Substitutions in a nanobody designed against the mRNA interferase RelE/StbE

The nanobody covered a surface formed by one strand and the neighbouring helices of the mRNA interferase RelE/StbE from Nocardiopsaceae. This surface offered aromatic and aliphatic side chains, several charged groups, and accessible backbone along the strand and where a helix gave way to a loop. All structures and outcomes described here were computed, and none was measured experimentally.

Target sequence: MTNEGSRVFEVVFDGRAGKELGKLDKPVARRVYAAVMALAEEPRPEGGRRLSGHTDLWRIRVDDHRVVYSIDDGRLVVVALRVAHRRGVYRKL

Starting nanobody sequence: EVQLVESGGGVVQPGGSLRLSCAASGFTIKDNFMYWYRQAAGIERELIASILPNDIIEYADSVKGRFTISRDNSENTMYLQMNSLRAEDTGLYYCVKTNRVLTARTPDPDFAHWGQGTLVTVSS

Folding the sequences together gives this model.
């Protein structure tokens, strides 16, 4: 029988995250996609960090990029919200 | 204003080939999650191929090695090249647009745009 030790989440890309995925160099895009799909089995990986105490927003790093995503434990859904270079437009203030 | 128009279906003998087209308007296919589904009579719709942003491509095991999904961004058109066709490939083939990652589960109709389908019949 299968090991039922963990729940499996549905993965969704927000429209912005999908466009941002499309703009990456292909090797990076494939690694980002793989990392996001891995969240289906472990939405809170060791290298992930929570961004906000009011919502369940998280981020993971993939190469020089980060993925911001949300977790809905009740619906078992992970939504990739943004994919951006770590030192890109979001760093400038 | 989003429209998906499938074409290229027809009658073909086992072992034959067909190329399906999905002409898209109202959005840019390169930035969207695009899928081919098929539905045989009396069976639930089956996800058979996907092409995601950055040409991330996946196939159902039932068609892997025989079908090839592709797109031409300049024509805003997605294709499905179907080779080594079998009787069980008979069905109505749909082009689907969404921003969700679809797996063996069928998409919620409220989150996806569907074409009208093109019929493929594989018979001797």
């Amino acid at each position: 029988m299968t090991n039922e030790g963990s729940r499996v989440f549905e993965v969704v890309f927000d429209g912005r995250a999908g466009k941002e995925l499309g703009k990456l160099d292909k090797p990076v895009a494939r690694r980002v996609y793989a990392a996001v799909m891995a969240l289906a089995e472990e939405p809170r990986p060791e290298g992930g960090r929570r961004l906000s105490g009011h919502t369940d927003l998280w981020r993971i790093r993939v190469d020089d990029h980060r993925v911001v995503y949300s977790i809905d434990d009740g619906r078992l859904v992970v939504v990739a919200l943004r994919v951006a270079h770590r030192r890109g437009v979001y760093r400038k203030l | 204003e989003v429209q998906l128009v499938e074409s290229g279906g027809g009658v073909v003998q086992p072992g034959g080939s067909l190329r399906l087209s999905c002409a898209a308007s109202g959005f840019t296919i390169k930035d969207n999650f695009m899928y081919w589904y098929r539905q045989a009579a009396g069976i639930e719709r089956e996800l058979i191929a996907s092409i995601l942003p950055n040409d991330i491509i996946e196939y159902a095991d039932s068609v892997k090695g025989r079908f090839t999904i592709s797109r031409d961004n300049s024509e805003n058109t997605m294709y499905l090249q179907m080779n080594s066709l079998r009787a069980e490939d008979t069905g109505l083939y749909y082009c689907v647009k969404t921003n969700r990652v679809l797996t063996a589960r069928t998409p919620d109709p409220d989150f996806a745009h569907w074409g009208q389908g093109t019929l493929v019949t594989v018979s001797s």

Residues were numbered sequentially along each chain rather than by an antibody scheme. In the binder's CDR1 loop, Asp31 lay against target Lys19 and Phe33 against target Phe13. CDR2 covered the helical region, including target Gly18, Gly22, Lys26 and Tyr33. In CDR3, Arg100 formed a salt bridge with target Glu10, and Val101 sat among hydrophobic target side chains. Each mutant was made from, and compared with, the best binder so far, termed the incumbent.

Mutant 1. Asn54→Gln and Ile56→Pro altered CDR2. Asn54 had hydrogen-bonded to the backbone of target Leu21, Gly22 and Leu24, and Ile56 had rested on target Tyr33. With these substitutions, predicted binding weakened greatly. The binder could no longer be placed reliably. A longer amide may have fitted poorly, or proline may have distorted the loop, but the two effects could not be separated.

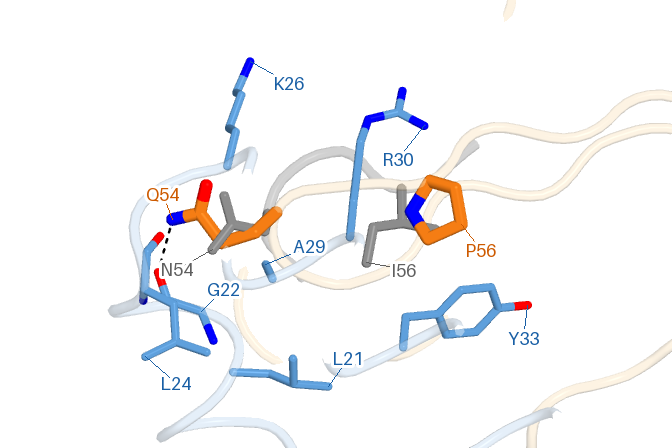
Asn54→Gln and Ile56→Pro, with old side chains in gray, new ones in orange, and target residues including Leu21, Gly22, Leu24 and Tyr33 in blue. Each close-up shows one of several predicted models, with close polar atoms joined by dashes; only those that persist from model to model count as bonds in the text.

Mutant 2. Arg105→Ser replaced a CDR3 residue that had no persistent contact with the target. Applied to the incumbent, it was predicted to be binding-neutral and was not retained. Serine also stayed clear of the target, suggesting that length and charge mattered little here.

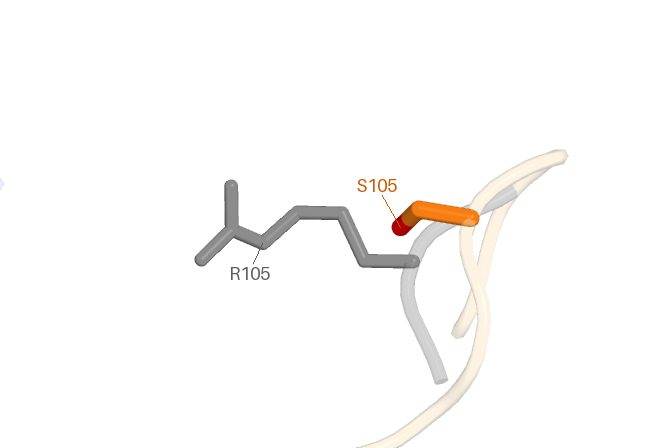
Arg105→Ser, with no target residue near enough to be drawn.

Mutant 3. Asp55→Gln and Ile56→Asp replaced the CDR2 residues that formed a salt bridge with target Lys26 and contacted target Tyr33, respectively. Relative to the incumbent, computed affinity was sharply lowered. No dependable binding arrangement emerged. Loss of the charge pair and placement of a carboxylate against a largely nonpolar patch were both plausible causes.

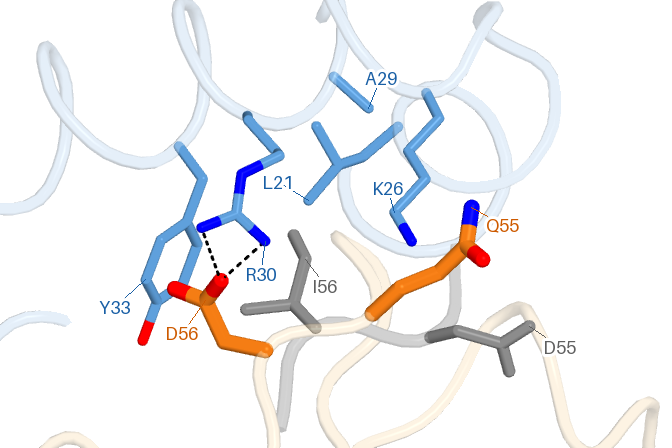
Asp55→Gln and Ile56→Asp beside target Leu21, Lys26, Ala29, Arg30 and Tyr33.

Mutant 4. Glu58→Met changed a CDR2 residue that only grazed target Tyr33. Per the model, it probably left recognition of the target intact, and the starting design remained the incumbent. Methionine settled against the tyrosine, as suits a flexible nonpolar side chain, but the added contact brought no evident benefit.

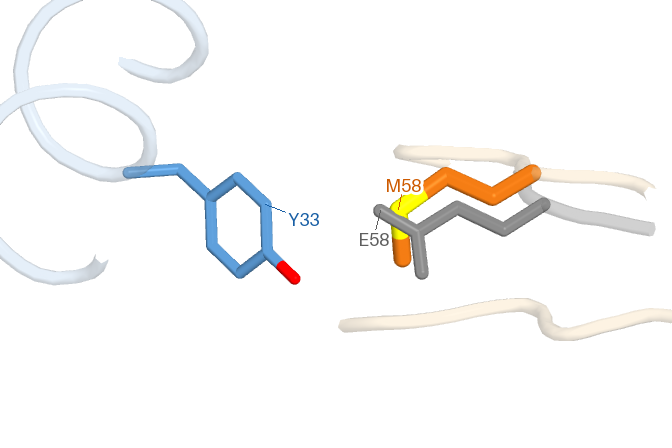
Glu58→Met beside target Tyr33.

Mutant 5. Asn54→Gly in CDR2 was combined with Asp110→Ala in CDR3. Besides making its hydrogen bonds, Asn54 had lain against target Gly22, Lys26 and Ala29, whereas Asp110 had no stable contact. In the presence of both substitutions, modelled binding appeared diminished. Gly54 lost the hydrogen bonds and only brushed the site, although Asp55 gained packing against target Lys26 and Ile56 against target Ala29. The lost bonds offered one explanation, but an indirect effect of Ala110 could not be excluded.

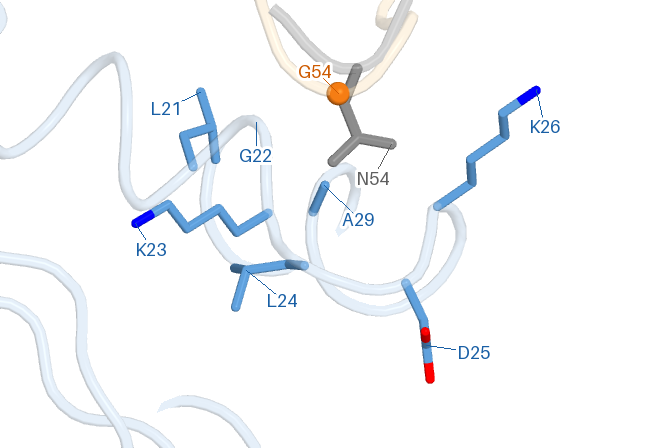
Asn54→Gly beside target residues Leu21 through Lys26 and Ala29.

Mutant 6. Asp31→Gly in CDR1 accompanied Asn99→Leu in CDR3. Asp31 had contacted target Lys19, and Asn99 had lightly touched target Val12 and Phe13. With this pair, predicted binding weakened. Gly31 made no lasting contact, while the backbone of Leu99 hydrogen-bonded to that of target Phe13. The cost may have come from the lost lysine contact, a more flexible CDR1, or a nonpolar side chain beside the target's polar backbone.

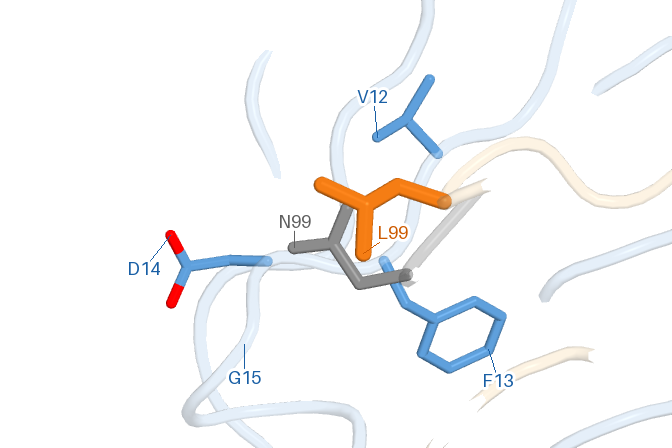
Asn99→Leu beside target Val12, Phe13, Asp14 and Gly15.

Mutant 7. Leu52→Phe in CDR2 was paired with Asp108→Arg in CDR3. Leu52 had leaned on target Tyr33, and Asp108 had no regular partner on the target. Applied to the incumbent, the pair favored predicted binding, and this mutant became the incumbent. Phe52 kept the tyrosine contact, and Arg108 formed no steady one. Packing between aromatic rings or the change in overall charge might have helped, but the contacts did not show which.

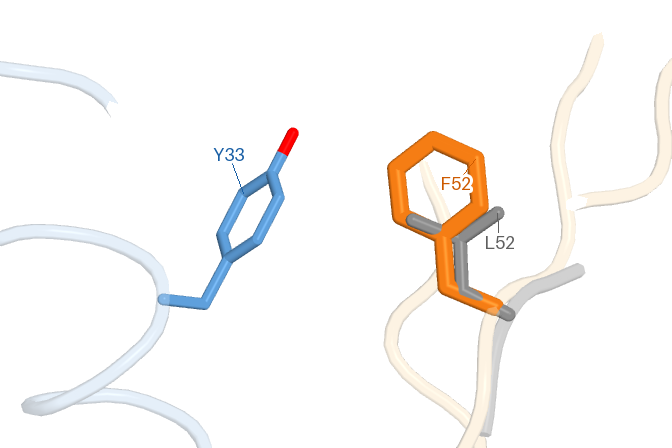
Leu52→Phe beside target Tyr33.

Mutant 8. Phe52→Ile and Pro53→Gln changed adjacent CDR2 residues, the first of which had contacted target Tyr33 and the second target Gly18 and Leu21. Relative to the new incumbent, predicted affinity was greatly lowered. Ile52 still reached the tyrosine, but Gln53 only skimmed the helix. Asp31 also lost its contact with target Lys19, and Glu58 lost a hydrogen bond it had been making to target Tyr33. Compact proline probably suited the glycine-bearing helix face better than glutamine did, although β-branching at position 52 may also have shifted the loop.

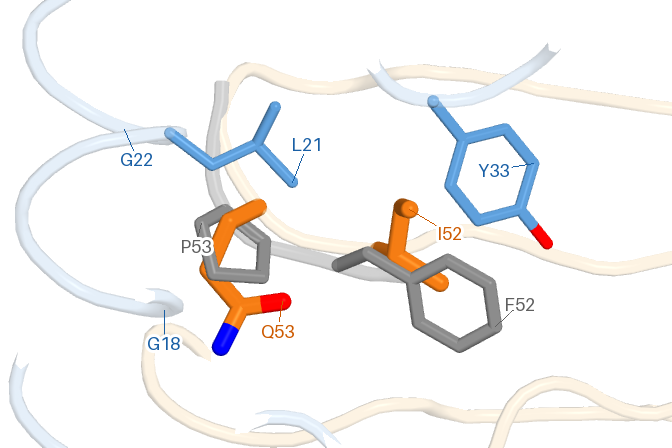
Phe52→Ile and Pro53→Gln beside target Gly18, Leu21, Gly22 and Tyr33.

Mutant 9. Asn54→Leu alone replaced the CDR2 amide that bonded to the backbone of target Leu21, Gly22 and Leu24. Per the model, it probably impaired recognition severely. The complex had no well-defined geometry. Leucine resembles asparagine in size but has no side-chain hydrogen-bonding groups, so it would likely have covered polar backbone atoms without satisfying them.

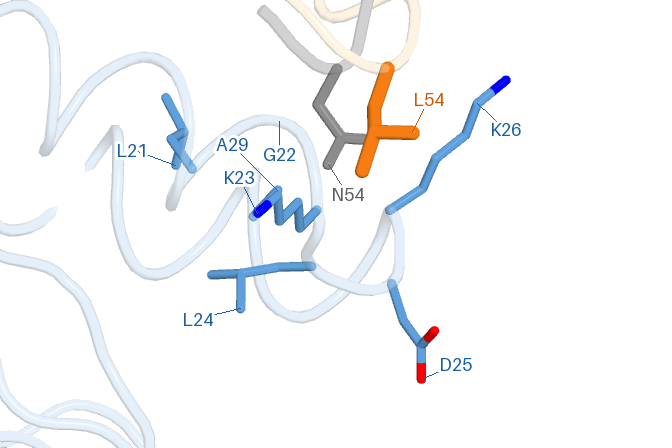
Asn54→Leu beside target residues Leu21 through Lys26 and Ala29.

Mutant 10. Phe52→Leu restored the original residue against target Tyr33, while Ala112→Gly changed a CDR3 residue without sustained target contact. In their presence, computed binding appeared unaffected, and the incumbent was kept. Leu52 maintained the packing, although the hydrogen bond from Glu58 to target Tyr33 disappeared. Unless Gly112 compensated for a loss, leucine served about as well as phenylalanine, so the gain in mutant 7 could not be assigned to Phe52.

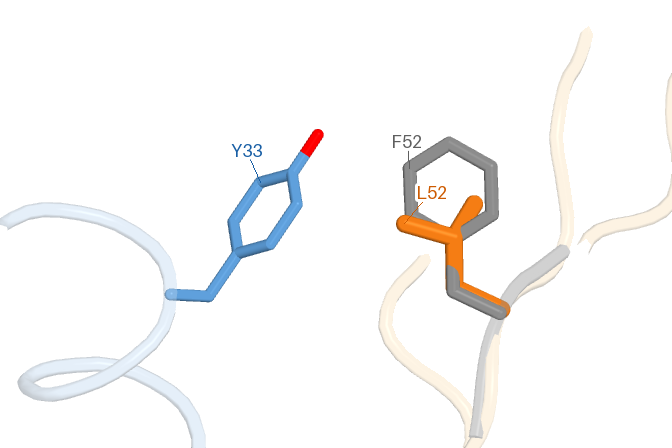
Phe52→Leu beside target Tyr33.

Mutant 11. Ile56→Met and Glu58→Arg were introduced in CDR2. In the incumbent, Ile56 touched target Leu21, Arg30 and Tyr33, and Glu58 both packed against and hydrogen-bonded to that tyrosine. With these substitutions, modelled binding weakened greatly. Met56 retained only target Arg30, and Arg58 scarcely reached target Met37. Both positions had thus left the tyrosine, which probably contributed to the loss, though neither substitution was tested alone.

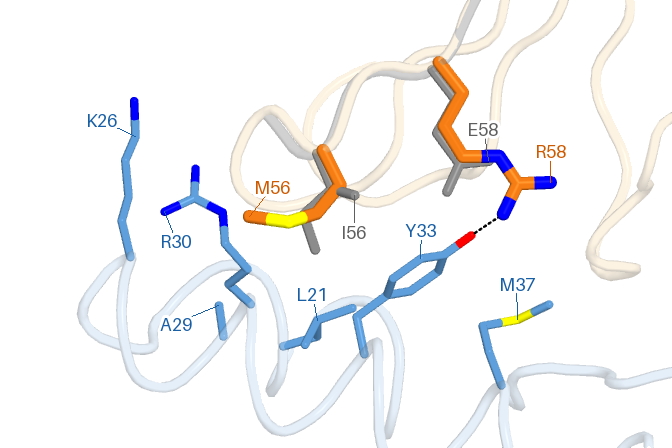
Ile56→Met and Glu58→Arg beside target residues including Leu21, Arg30, Tyr33 and Met37.

Mutant 12. Asp31→Gln and Asn99→Ile replaced the CDR1 residue against target Lys19 and the CDR3 residue whose backbone now bonded to that of target Phe13. Applied to the incumbent, they were predicted to disfavor binding. Both interactions survived, and Ile99 added contact with target Val12, so the contacts did not explain the decline. Removal of a negative charge near the lysine was one possibility.

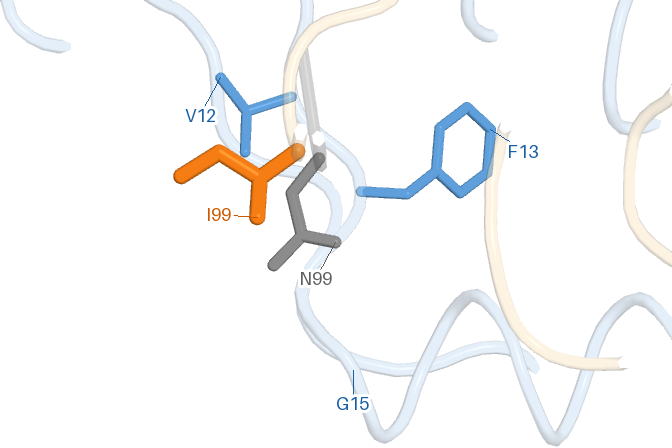
Asn99→Ile beside target Val12, Phe13 and Gly15.

Mutant 13. Val101→Ile and Pro109→Ser both lay in CDR3. Val101 had shared a backbone hydrogen bond with target Val11 and packed among target Val11, Phe13, Tyr33 and Met37, while Pro109 had no consistent contact. Relative to the incumbent, computed affinity was raised, and both substitutions were carried forward. Ile101 kept these interactions except that with target Tyr33, against which Glu58 also ceased to pack. Ser109 remained off the interface. Elsewhere, Phe33 gained contact with target Gly18, and Asn99 added a side-chain hydrogen bond to the backbone of target Phe13. Isoleucine may have filled the hydrophobic patch better, or removing proline may have let the loop settle.

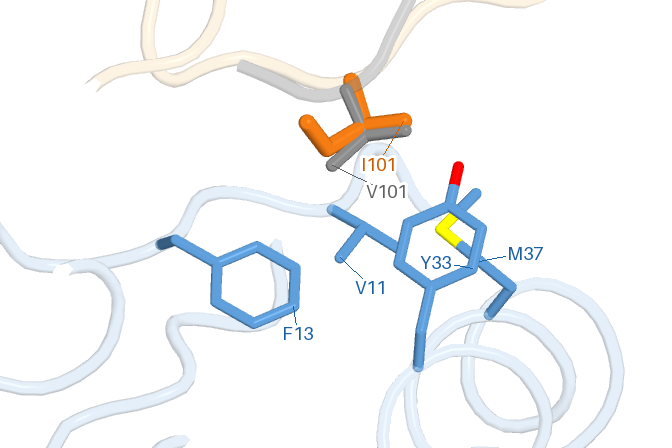
Val101→Ile beside target Val11, Phe13, Tyr33 and Met37.

Mutant 14. Asn54→Gly was now made alone, removing the side chain still bonded to the backbone of target Leu21, Gly22 and Leu24. In its presence, predicted binding appeared unaffected, and the incumbent kept Asn54. Glycine made only glancing contacts, but Phe33, Asp55 and Ile56 gained packing against target Leu21, Lys26 and Ala29, respectively. Closer packing may have offset the missing bonds. The decline in mutant 5 might therefore have reflected Asp110→Ala or the earlier sequence background.

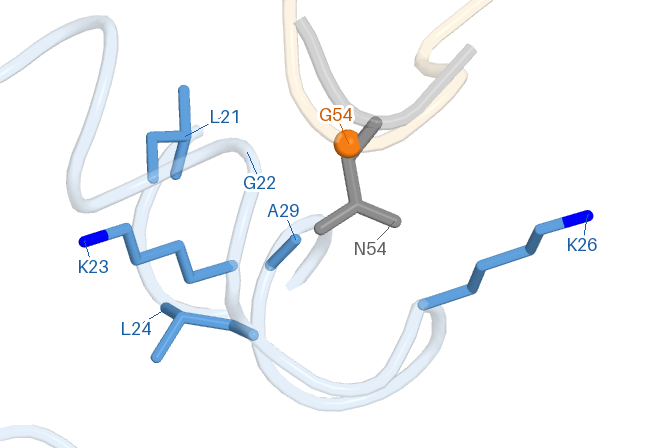
Asn54→Gly beside target residues Leu21 through Leu24, Lys26 and Ala29.

Mutant 15. Asn99→Arg changed the CDR3 residue that rested on target Phe13 and bonded to its backbone through both main chain and side chain. With this substitution, computed binding weakened. Arg99 preserved only the bond between the two backbones. A short amide apparently suited this strand edge better than a long, charged side chain, consistent with the declines seen in the double mutants carrying leucine or isoleucine here.

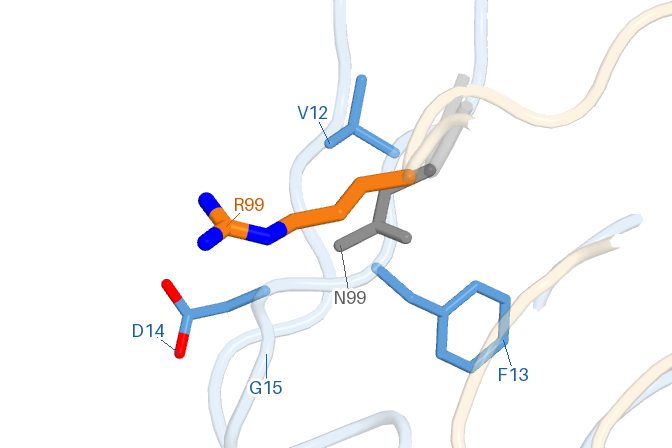
Asn99→Arg beside target Val12, Phe13, Asp14 and Gly15.

Mutant 16. Thr98→Ser removed a methyl group from a residue near the start of CDR3 that had no persistent target contact. Applied to the incumbent, it favored modelled binding and was retained. Ser98 did not engage the target either, but Phe33 and Ile56 both gained contact with target Leu21. The effect was presumably indirect, with the smaller residue allowing the loops to seat more closely.

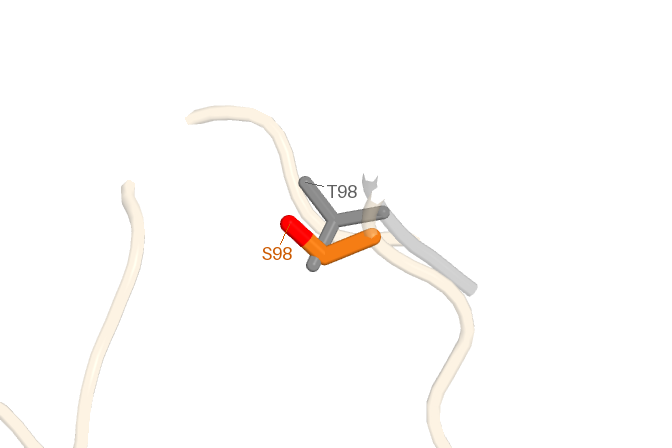
Thr98→Ser, with no target residue near enough to be drawn.

Mutant 16 was the best design overall and was predicted to bind far better than the starting nanobody. It carried Leu52→Phe, Thr98→Ser, Val101→Ile, Asp108→Arg and Pro109→Ser, and its interface was modelled with confidence.

Final nanobody sequence: EVQLVESGGGVVQPGGSLRLSCAASGFTIKDNFMYWYRQAAGIERELIASIFPNDIIEYADSVKGRFTISRDNSENTMYLQMNSLRAEDTGLYYCVKSNRILTARTPRSDFAHWGQGTLVTVSS

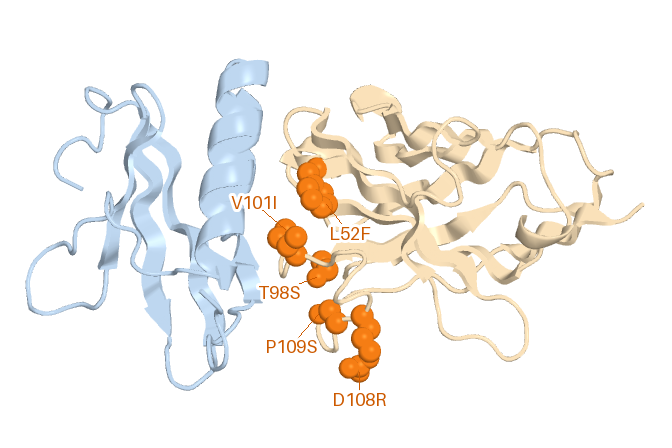
The final complex, with the target in pale blue, the binder in pale orange, and side chains that differ from the start as orange spheres.

Along the target strand, the predictions favored a CDR3 that paired backbone with backbone and presented a short amide at position 99 and a branched hydrophobic residue at 101, with a small serine at 98 beside them. Over the helices, they favored a CDR2 with phenylalanine or leucine at 52 against target Tyr33, proline at 53, aspartate at 55 opposite target Lys26, and isoleucine at 56. In CDR1 they favored aspartate at 31 beside target Lys19. The preferences at 31, 52, 53, 55, 56 and 101 rested on double mutants only. Phe33, against target Phe13, Gly18 and Leu21, and Arg100, paired with target Glu10, also carried the interface but were never varied.

At binder position 54, the predictions favored asparagine to satisfy the target backbone, with glycine tolerated in a later background. They argued most directly against leucine at 54 and arginine at 99. The other large predicted losses all came from double substitutions within CDR2 that replaced Pro53 or Ile56.